Side-chain replacements in a minibinder against an LPD29 domain-containing protein

The surface this binder covers spans helices, strands and loops of an LPD29 domain-containing protein from Burkholderia pseudomallei, and it mixes aromatic rings with charged and polar side chains. The binder has 66 residues and meets this surface with two helices and the loop between them. All structures and outcomes here are computed predictions, not measurements.

Target sequence: MTTQRMTVAQTASLIRRSVKEAFPDVKFHVRSQSDSGGASVSVEWLDGPNQAQVETIAHRFRAAYFDGSIDDQGSRLATFDGRETRFGADFVHCQRSFSRTFCEKFLARFRGKVEGLRIAGRDDRAWIDADDFDSATSVHRKMCRHSDRLSPQKSPTAERVRAVWDDGYSDSLHVAALRETA

Starting binder: MNPGETPEQRRLRLFHILLNLDDRLYSLGREMAETPKGSRYYKALEAFYQKVAKQFQEYFEESKKS

This is the structural model for those sequences.
């Protein structure tokens, strides 16, 4: 069997399509790059779904497939449309930006009255400021988990990827079955 | 240091950088938790995590300068 190899740009295109299918009302900016540290794809958006929701889709396209030695814990074996595939992104990074409105709505929902917290930055790149970093970090992390009640739709493009972590000692039939099915 | 930057503008800029780096560390940590520790991918994530953590420490020390 011949492994299909994709460039980082081809991988970014698949990621872009997948996240748009899952969150059609969200504008994503998907970029690819290569440097001495490897090839990566970045996924950026304003408000909307939280980072974990987007990662669940975008991380399906990671290039973590290895033929490990018998001592390895495993590698990520993937197929795209039933064909063994090595995607072109060593890393996939997702980062949400916040509007001032999003931050204001979030803080309004915060149960305890929050003293010393304020919204800084531009209308489309806002953050939580505070008198001390630990307070701001605590509230900011909670905001990063806020999904604005969005749920992903099914992404037909993401469903074309099937992947499993090979434990390095799995029966060769398990690996062959993944390669033969979509 | 940005010329003409006030101390408050500097504080806000560094604070924002630190929050962004903290978000990256959290995201990388979550991905590492879902990745087999013996894999090459985990080792690559760990290396990237350490690079970001070093950047965080450098900016944190910078933010403490008066």
């Amino acid at each position: 069997m011949t492994t299909q190899r994709m460039t980082v740009a081809q991988t970014a295109s698949l990621i872009r399509r997948s996240v748009k299918e899952a969150f059609p009302d969200v504008k994503f900016h998907v970029r690819s790059q290569s440097d001495s540290g490897g090839a990566s794809v970045s996924v950026e958006w304003l408000d909307g779904p939280n980072q974990a929701q987007v990662e669940t889709i975008a991380h399906r396209f990671r290039a973590a497939y290895f033929d490990g030695s018998i001592d390895d814990q495993g590698s990520r074996l993937a197929t795209f449309d039933g064909r063994e595939t090595r995607f072109g992104a060593d890393f996939v990074h997702c980062q949400r930006s916040f509007s001032r409105t999003f931050c204001e709505k979030f803080l309004a929902r915060f149960r305890g009255k929050v003293e010393g917290l304020r919204i800084a930055g531009r209308d489309d790149r806002a953050w939580i400021d505070a008198d001390d970093f630990d307070s701001a970090t605590s509230v900011h992390r909670k905001m990063c988990r806020h999904s604005d009640r969005l749920s992903p739709q099914k992404s037909p493009t993401a469903e074309r990827v099937r992947a499993v972590w090979d434990d390095g000692y799995s029966d060769s039939l398990h690996v062959a079955a993944l390669r033969e099915t979509a | 240091m940005n010329p003409g930057e006030t101390p408050e503008q500097r504080r806000l800029r560094l604070f924002h950088i630190l929050l962004n780096l903290d978000d990256r560390l959290y995201s990388l940590g979550r991905e590492m938790a879902e990745t087999p520790k013996g894999s090459r991918y985990y080792k690559a994530l760990e290396a990237f995590y350490q690079k970001v953590a070093k950047q965080f420490q450098e900016y944190f020390e910078e933010s403490k300068k008066s």

Each trial makes one or more replacements in the parent, the best binder design up to that point.

Trial 1. P36, in the binder's loop, rests against target W165. True or false: P36I would cost the binder some of its binding?

Prediction: True, binding is expected to fall, and the parent stays. I36 finds no lasting partner, binder T35 also leaves W165, and binder D23 loses its hydrogen bond to target H140. Proline restricts the backbone, so it may hold the loop in a shape that isoleucine, though hydrophobic, cannot maintain.

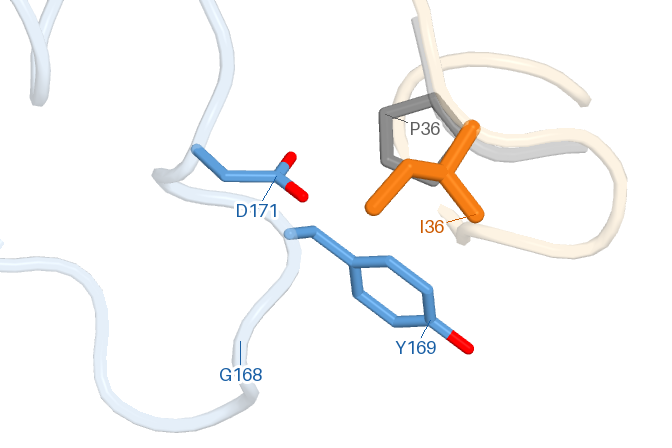
P36I near target G168, Y169 and D171, with the old binder laid onto the new pose, the old side chain gray, the new one orange and target residues blue. Throughout, dashed lines are the polar contacts of just the one model drawn; the text counts only contacts that most of the models share.

Trial 2. Binder L19, in helix 1, sits among target W127, F133, T137 and H140. Loop residue S39 grazes target G74, and R40 in helix 2 lies against target F66. How would you characterise the combined effect of L19D, S39A and R40H?

Prediction: Strongly unfavourable for modelled binding, so none is kept. The variant cannot be placed reliably, leaving its contacts unknown. Burying a charged aspartate among aromatic rings is a plausible cause, although the other replacements may contribute.

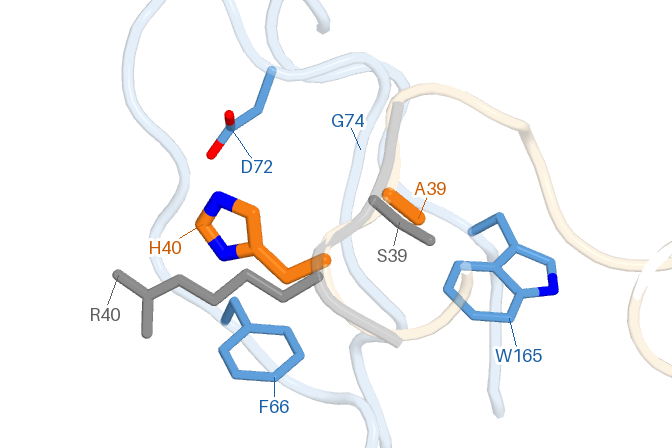
R40H and S39A, with the variant laid onto the parent's pose, near target F66, D72, G74 and W165.

Trial 3. A44, in the binder's second helix, touches target F91. Does A44K give better affinity than the parent has?

Prediction: Yes, computed affinity is better, and A44K is carried forward. K44 still meets F91, and binder Y41 now joins it there, while binder L12 loses contact with target D129. Lysine's long hydrocarbon stem may cover the ring more fully than alanine's methyl group, while leaving its charge exposed to water.

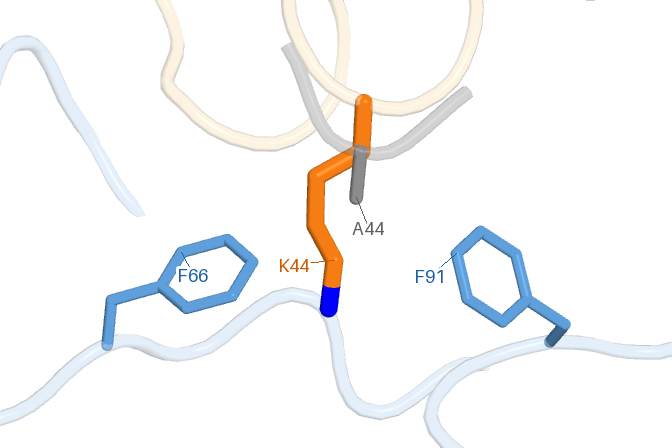
A44K with target F66 and F91.

Trial 4. Binder E31, in helix 1, lies against target H59 and forms a salt bridge with R62. In the loop, G38 brushes target Q73, and in helix 2, K44 leans on target F91. How would E31A, G38S and K44R change the interaction?

Prediction: They are expected to weaken it greatly, and the parent stands. R44 keeps F91 and adds a salt bridge to target D90, but A31 scarcely reaches R62 and S38 has no stable contact. Binder F15 gains target W127, while binder Y26 loses its hydrogen bond to target R145 and binder Y41 leaves target A64 and F91. The losses seem to outweigh the new ion pair, though no single replacement can be blamed.

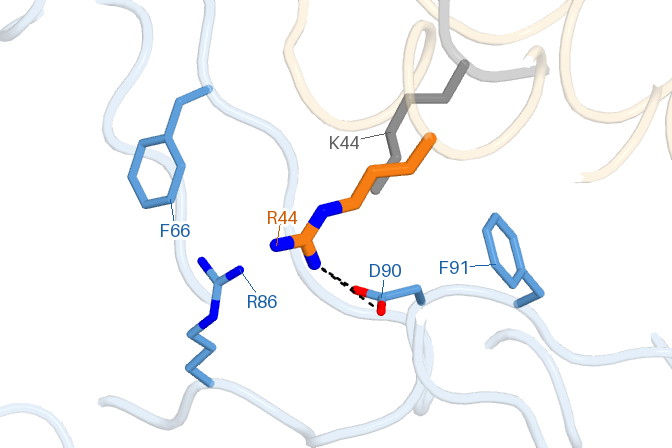
K44R with target F66, R86, D90 and F91.

Trial 5. The parent's E31 still touches target H59 and pairs with R62. Is binding impaired by E31Q?

Prediction: Not at all; modelled binding is enhanced, and Q31 enters the parent. Glutamine stays against H59 and hydrogen bonds to R62, suggesting that reach and polarity matter more here than charge. Changes elsewhere may also count: binder Y41 gains a hydrogen bond to the backbone of target D90, binder D23 settles against target H140, and binder F15 trades target D129, A130 and A136 for D132.

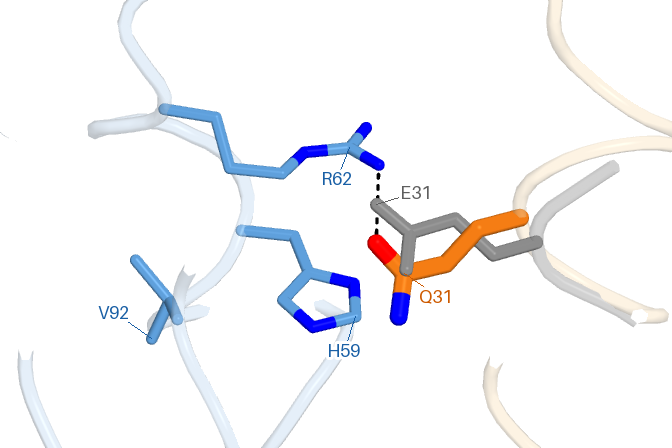
E31Q with target H59, R62 and V92.

Trial 6. G38, in the binder's loop, makes only glancing contact with target Q73. True or false: G38N would cost some binding?

Prediction: False; predicted binding is about the same, and the parent is unchanged. N38 only skims target I70, so this position probably lies too near the rim for asparagine to add much.

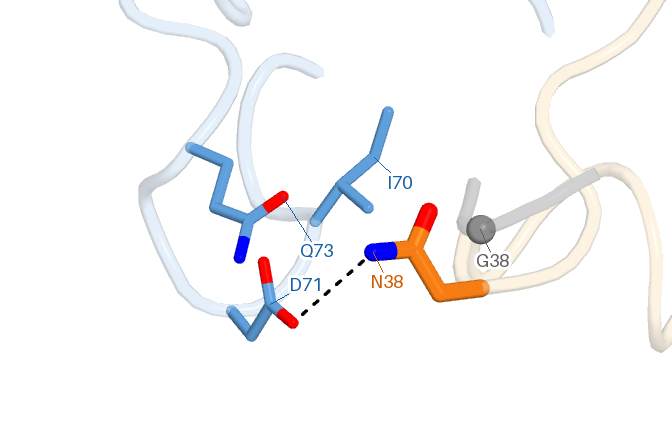
G38N with target I70, D71 and Q73.

Trial 7. Binder R11, in helix 1, forms a salt bridge with target D129 close to the like-charged R118. In helix 2, R40 grazes target D72 and Q73, while Y41 contacts target A64 and W165 and hydrogen bonds to the D90 backbone. What is the effect of R11K, R40W and Y41M together?

Prediction: Unfavourable; computed binding suffers badly, and all are dropped. No dependable model of the complex emerges, so contacts cannot explain the result. Methionine lacks tyrosine's hydroxyl and tryptophan adds bulk, either of which could matter.

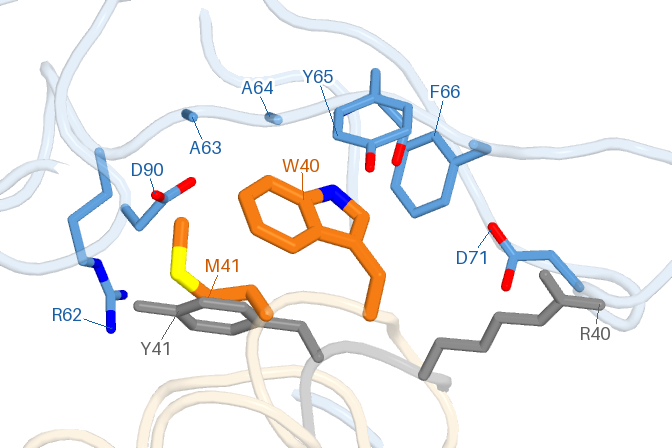
R40W and Y41M near target R62, A64, F66, D71 and D90.

Trial 8. In binder helix 1, F15 touches target D132 and F133, L19 nestles among target W127, F133, T137 and H140, and R30 pairs with target E55. Y41, in helix 2, meets target A64, W165 and the D90 backbone. Do F15Y, L19Y, R30H and Y41T improve on the parent's affinity?

Prediction: No, expected affinity is far poorer, and the parent is retained. The binder shifts on the target. Y15 keeps F133, Y19 keeps only T137 and H140, and H30 has no steady partner, although T41 holds A64 and hydrogen bonds to target D67. Binder L12 and D23 lose target W127 and H140, respectively. Tyrosine may be too large for the space that leucine fills, but this trial does not isolate it.

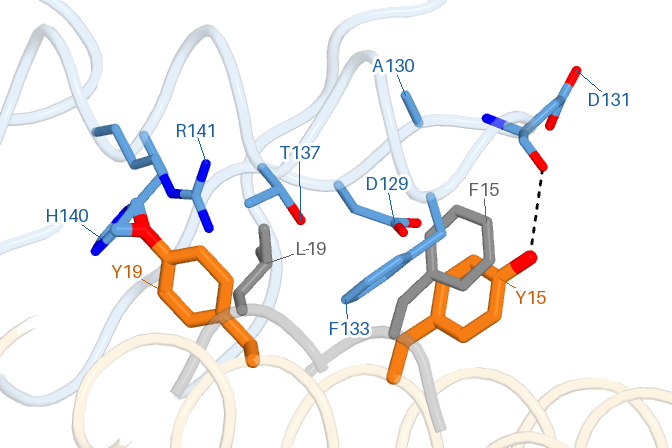
L19Y and F15Y near target D129, F133, T137, H140 and R141.

Trial 9. In binder helix 1, N20 just reaches target Q95 and R30 forms a salt bridge with target E55. In helix 2, R40 brushes target D72 and Q73, and F48 rests on target F91 and H93. How would N20R, R30K, R40K and F48Y change the interaction?

Prediction: They strengthen it in the model, and all four are carried forward. R20 lies along Q95 despite the nearby positive charge of target R125, K40 meets target F66, and Y48 keeps both ring contacts. K30 gives up the salt bridge and only grazes target A52 and E55. Added packing may more than repay that loss, but the credit belongs to the set.

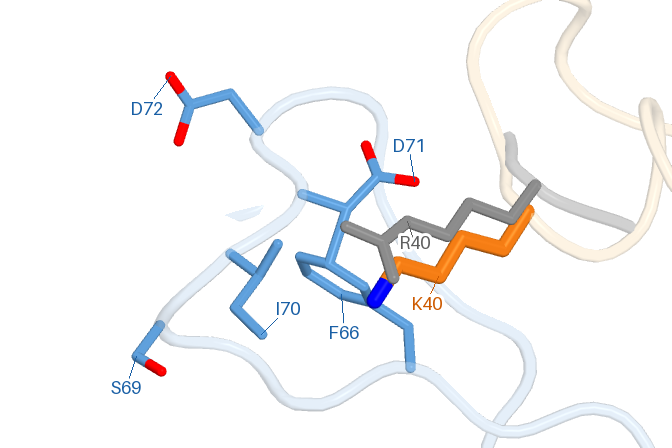
R40K with target F66, S69, I70, D71 and D72.

Trial 10. S27, in the binder's first helix, hydrogen bonds to target E55. Is binding impaired by S27H?

Prediction: Yes, modelled binding is severely impaired, so serine stays. H27 lies against target Q51 in place of bonding to E55. Binder D23 also loses its hold on target H140, and binder L12 leaves target D129. The ring probably does not fit where the small hydroxyl does, disturbing contacts further along the helix.

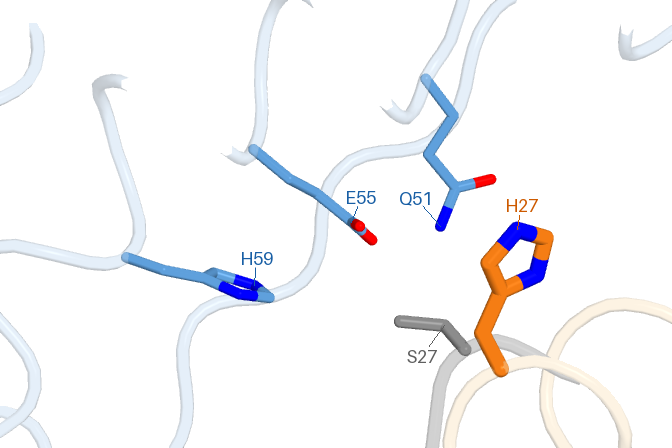
S27H with target Q51, E55 and H59.

Trial 11. In binder helix 1, H16 rests on target R125 and W127, D22 forms a salt bridge with target R141, and Y26 skims that same arginine. K44, in helix 2, touches target F91 and in this parent also pairs with D90. True or false: H16F, D22E, Y26H and K44N would cost binding?

Prediction: True, the predicted loss is large, and the parent holds. F16 keeps histidine's partners and H26 lies against R141, but E22 only brushes target T137 and N44 hardly reaches F91. Losing both salt bridges is a likely cause. Even glutamate, with the same charge as aspartate, does not preserve the pairing in this variant.

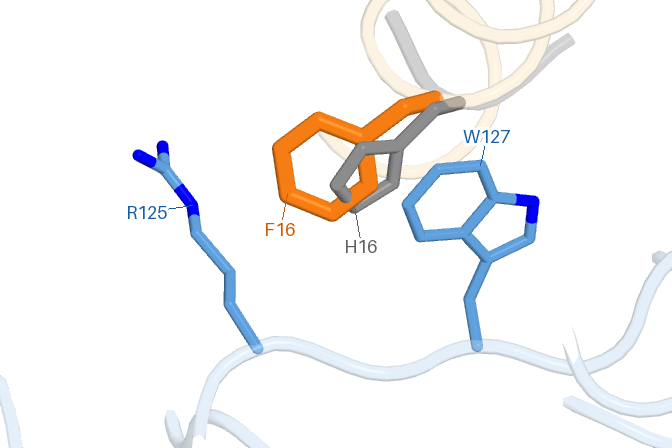
H16F with target R125 and W127.

Trial 12. Along binder helix 1, L19 contacts target W127, F133, T137 and H140, R20 meets target Q95, D22 pairs with target R141, and R24 leans on target H93. How would you characterise L19I, R20H, D22N and R24K together?

Prediction: Very unfavourable for computed binding, and none is adopted. H20 hydrogen bonds to Q95, but I19 loses T137, N22 merely grazes that threonine, and K24 has no lasting contact. The salt bridge to R141 is again missing, which suggests that D22 matters without proving it.

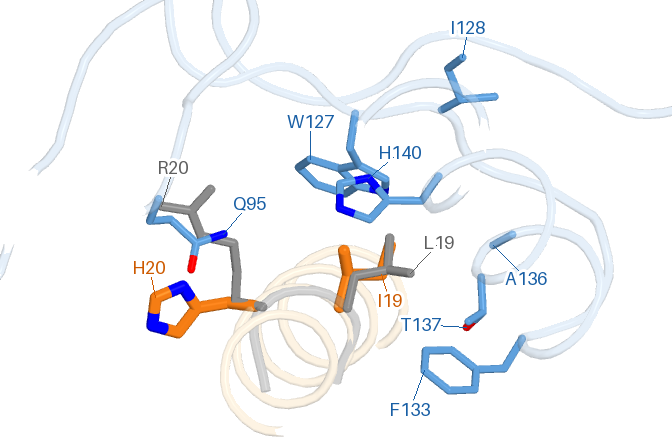
L19I and R20H near target Q95, W127, F133, T137 and H140.

Trial 13. The parent's R24, in helix 1, lies against target H93. Does R24Q give better affinity?

Prediction: No, expected affinity is about equal, and R24 remains. Q24 leaves H93 and only brushes target Q95, so the arginine's contact appears to be worth little in this parent.

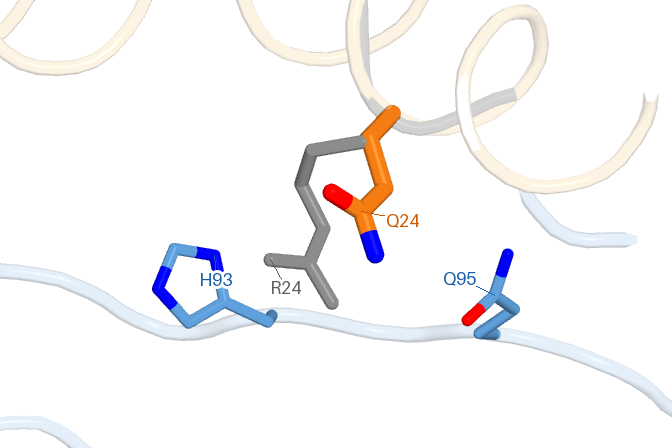
R24Q with target H93 and Q95.

Trial 14. In binder helix 1, F15 touches target W127, D132 and F133, H16 rests on target R125 and W127, and D23 both touches and hydrogen bonds to target H140. How would F15R, H16Y and D23E change the interaction?

Prediction: They are expected to strengthen it, and this variant becomes the parent. R15 lies across target W127, F133 and A136, forms a salt bridge with D129 and hydrogen bonds to the backbone of A130 and D131. Y16 keeps the same partners as histidine. The longer E23 bonds to target Q95 as well as H140 and reaches C144, and binder R24 also bonds to Q95. Binder E8 no longer sits near the like-charged target D129, while binder L12 loses D129 and binder L19 loses target F133. Arginine plausibly suits this site because its stem covers the rings while its tip binds the adjoining acidic loop, though the three replacements are not tested separately.

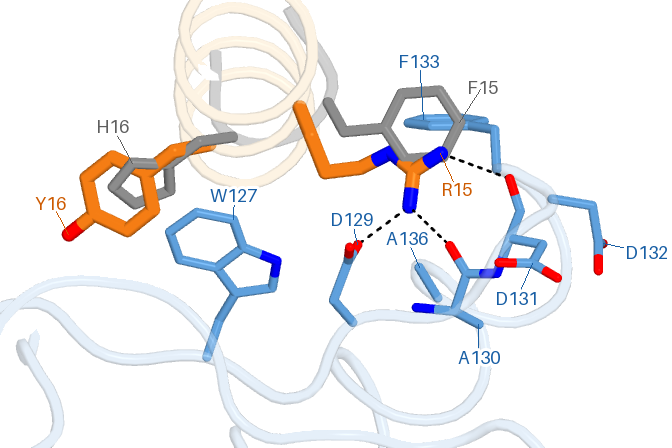
F15R and H16Y near target W127, D129, A130, D131, F133 and A136.

Trial 15. Binder R15 spans target W127, F133, A136 and the stretch from D129 to D131, while R20, further along helix 1, hydrogen bonds to target Q95 and the R96 backbone. In helix 2, K40 grazes target D67, and Y41 holds target A64 and the D90 backbone. Is binding impaired by R15F, R20N, K40E and Y41R?

Prediction: Yes, modelled binding is heavily impaired, and the parent is kept. F15 touches only target D132 and F133, N20 makes faint contact with target Q95 and H140, E40 has no stable partner, and R41 sits near the like-charged target R62. Binder L19 gains target F133 and A136, but binder E23 loses both hydrogen bonds and binder E8 is again near target D129. The loss of this polar network probably explains much of the decline.

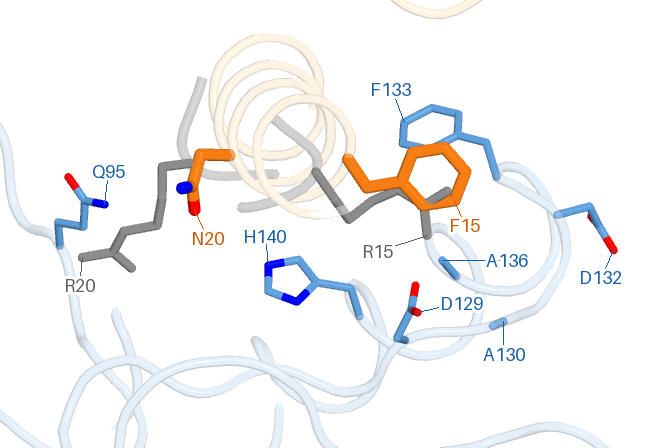
R15F and R20N near target Q95, D129, D132, F133 and H140.

The best design is the one from trial 14, predicted to bind far better than the start. It carries F15R, H16Y, N20R, D23E, R30K, E31Q, R40K, A44K and F48Y.

Final binder: MNPGETPEQRRLRLRYILLRLDERLYSLGKQMAETPKGSKYYKKLEAYYQKVAKQFQEYFEESKKS

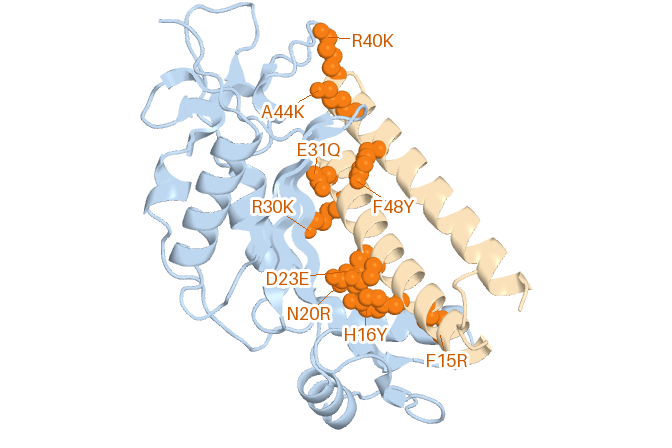
The whole final complex, with the target pale blue, the binder pale orange and the side chains that differ from the start as orange spheres.

What does this target want from a binder? The predictions favour a first helix that covers the target's W127 and F133 patch with L12, Y16, L18 and L19, supported by binder F56 and F60 from helix 2. Around that patch they favour polar side chains of suitable length: R15 for target D129 and the neighbouring backbone, D22 for target R141, R20 for target Q95, and E23 for target Q95 and H140. These preferences rest on modelled contacts and grouped replacements.

Single replacements give firmer support to a small serine at binder position 27 facing target E55, glutamine at 31 facing target R62, proline at 36 in the loop, and lysine at 44 beside target D90 and F91. Binder Y41 and Y48 add contacts around that same part of the target, while positions 24 and 38 each tolerate a neutral amide. The predictions argue against histidine at 27 and isoleucine at 36 and, less certainly, against a charge or large ring at 19 or giving up D22 or Y41.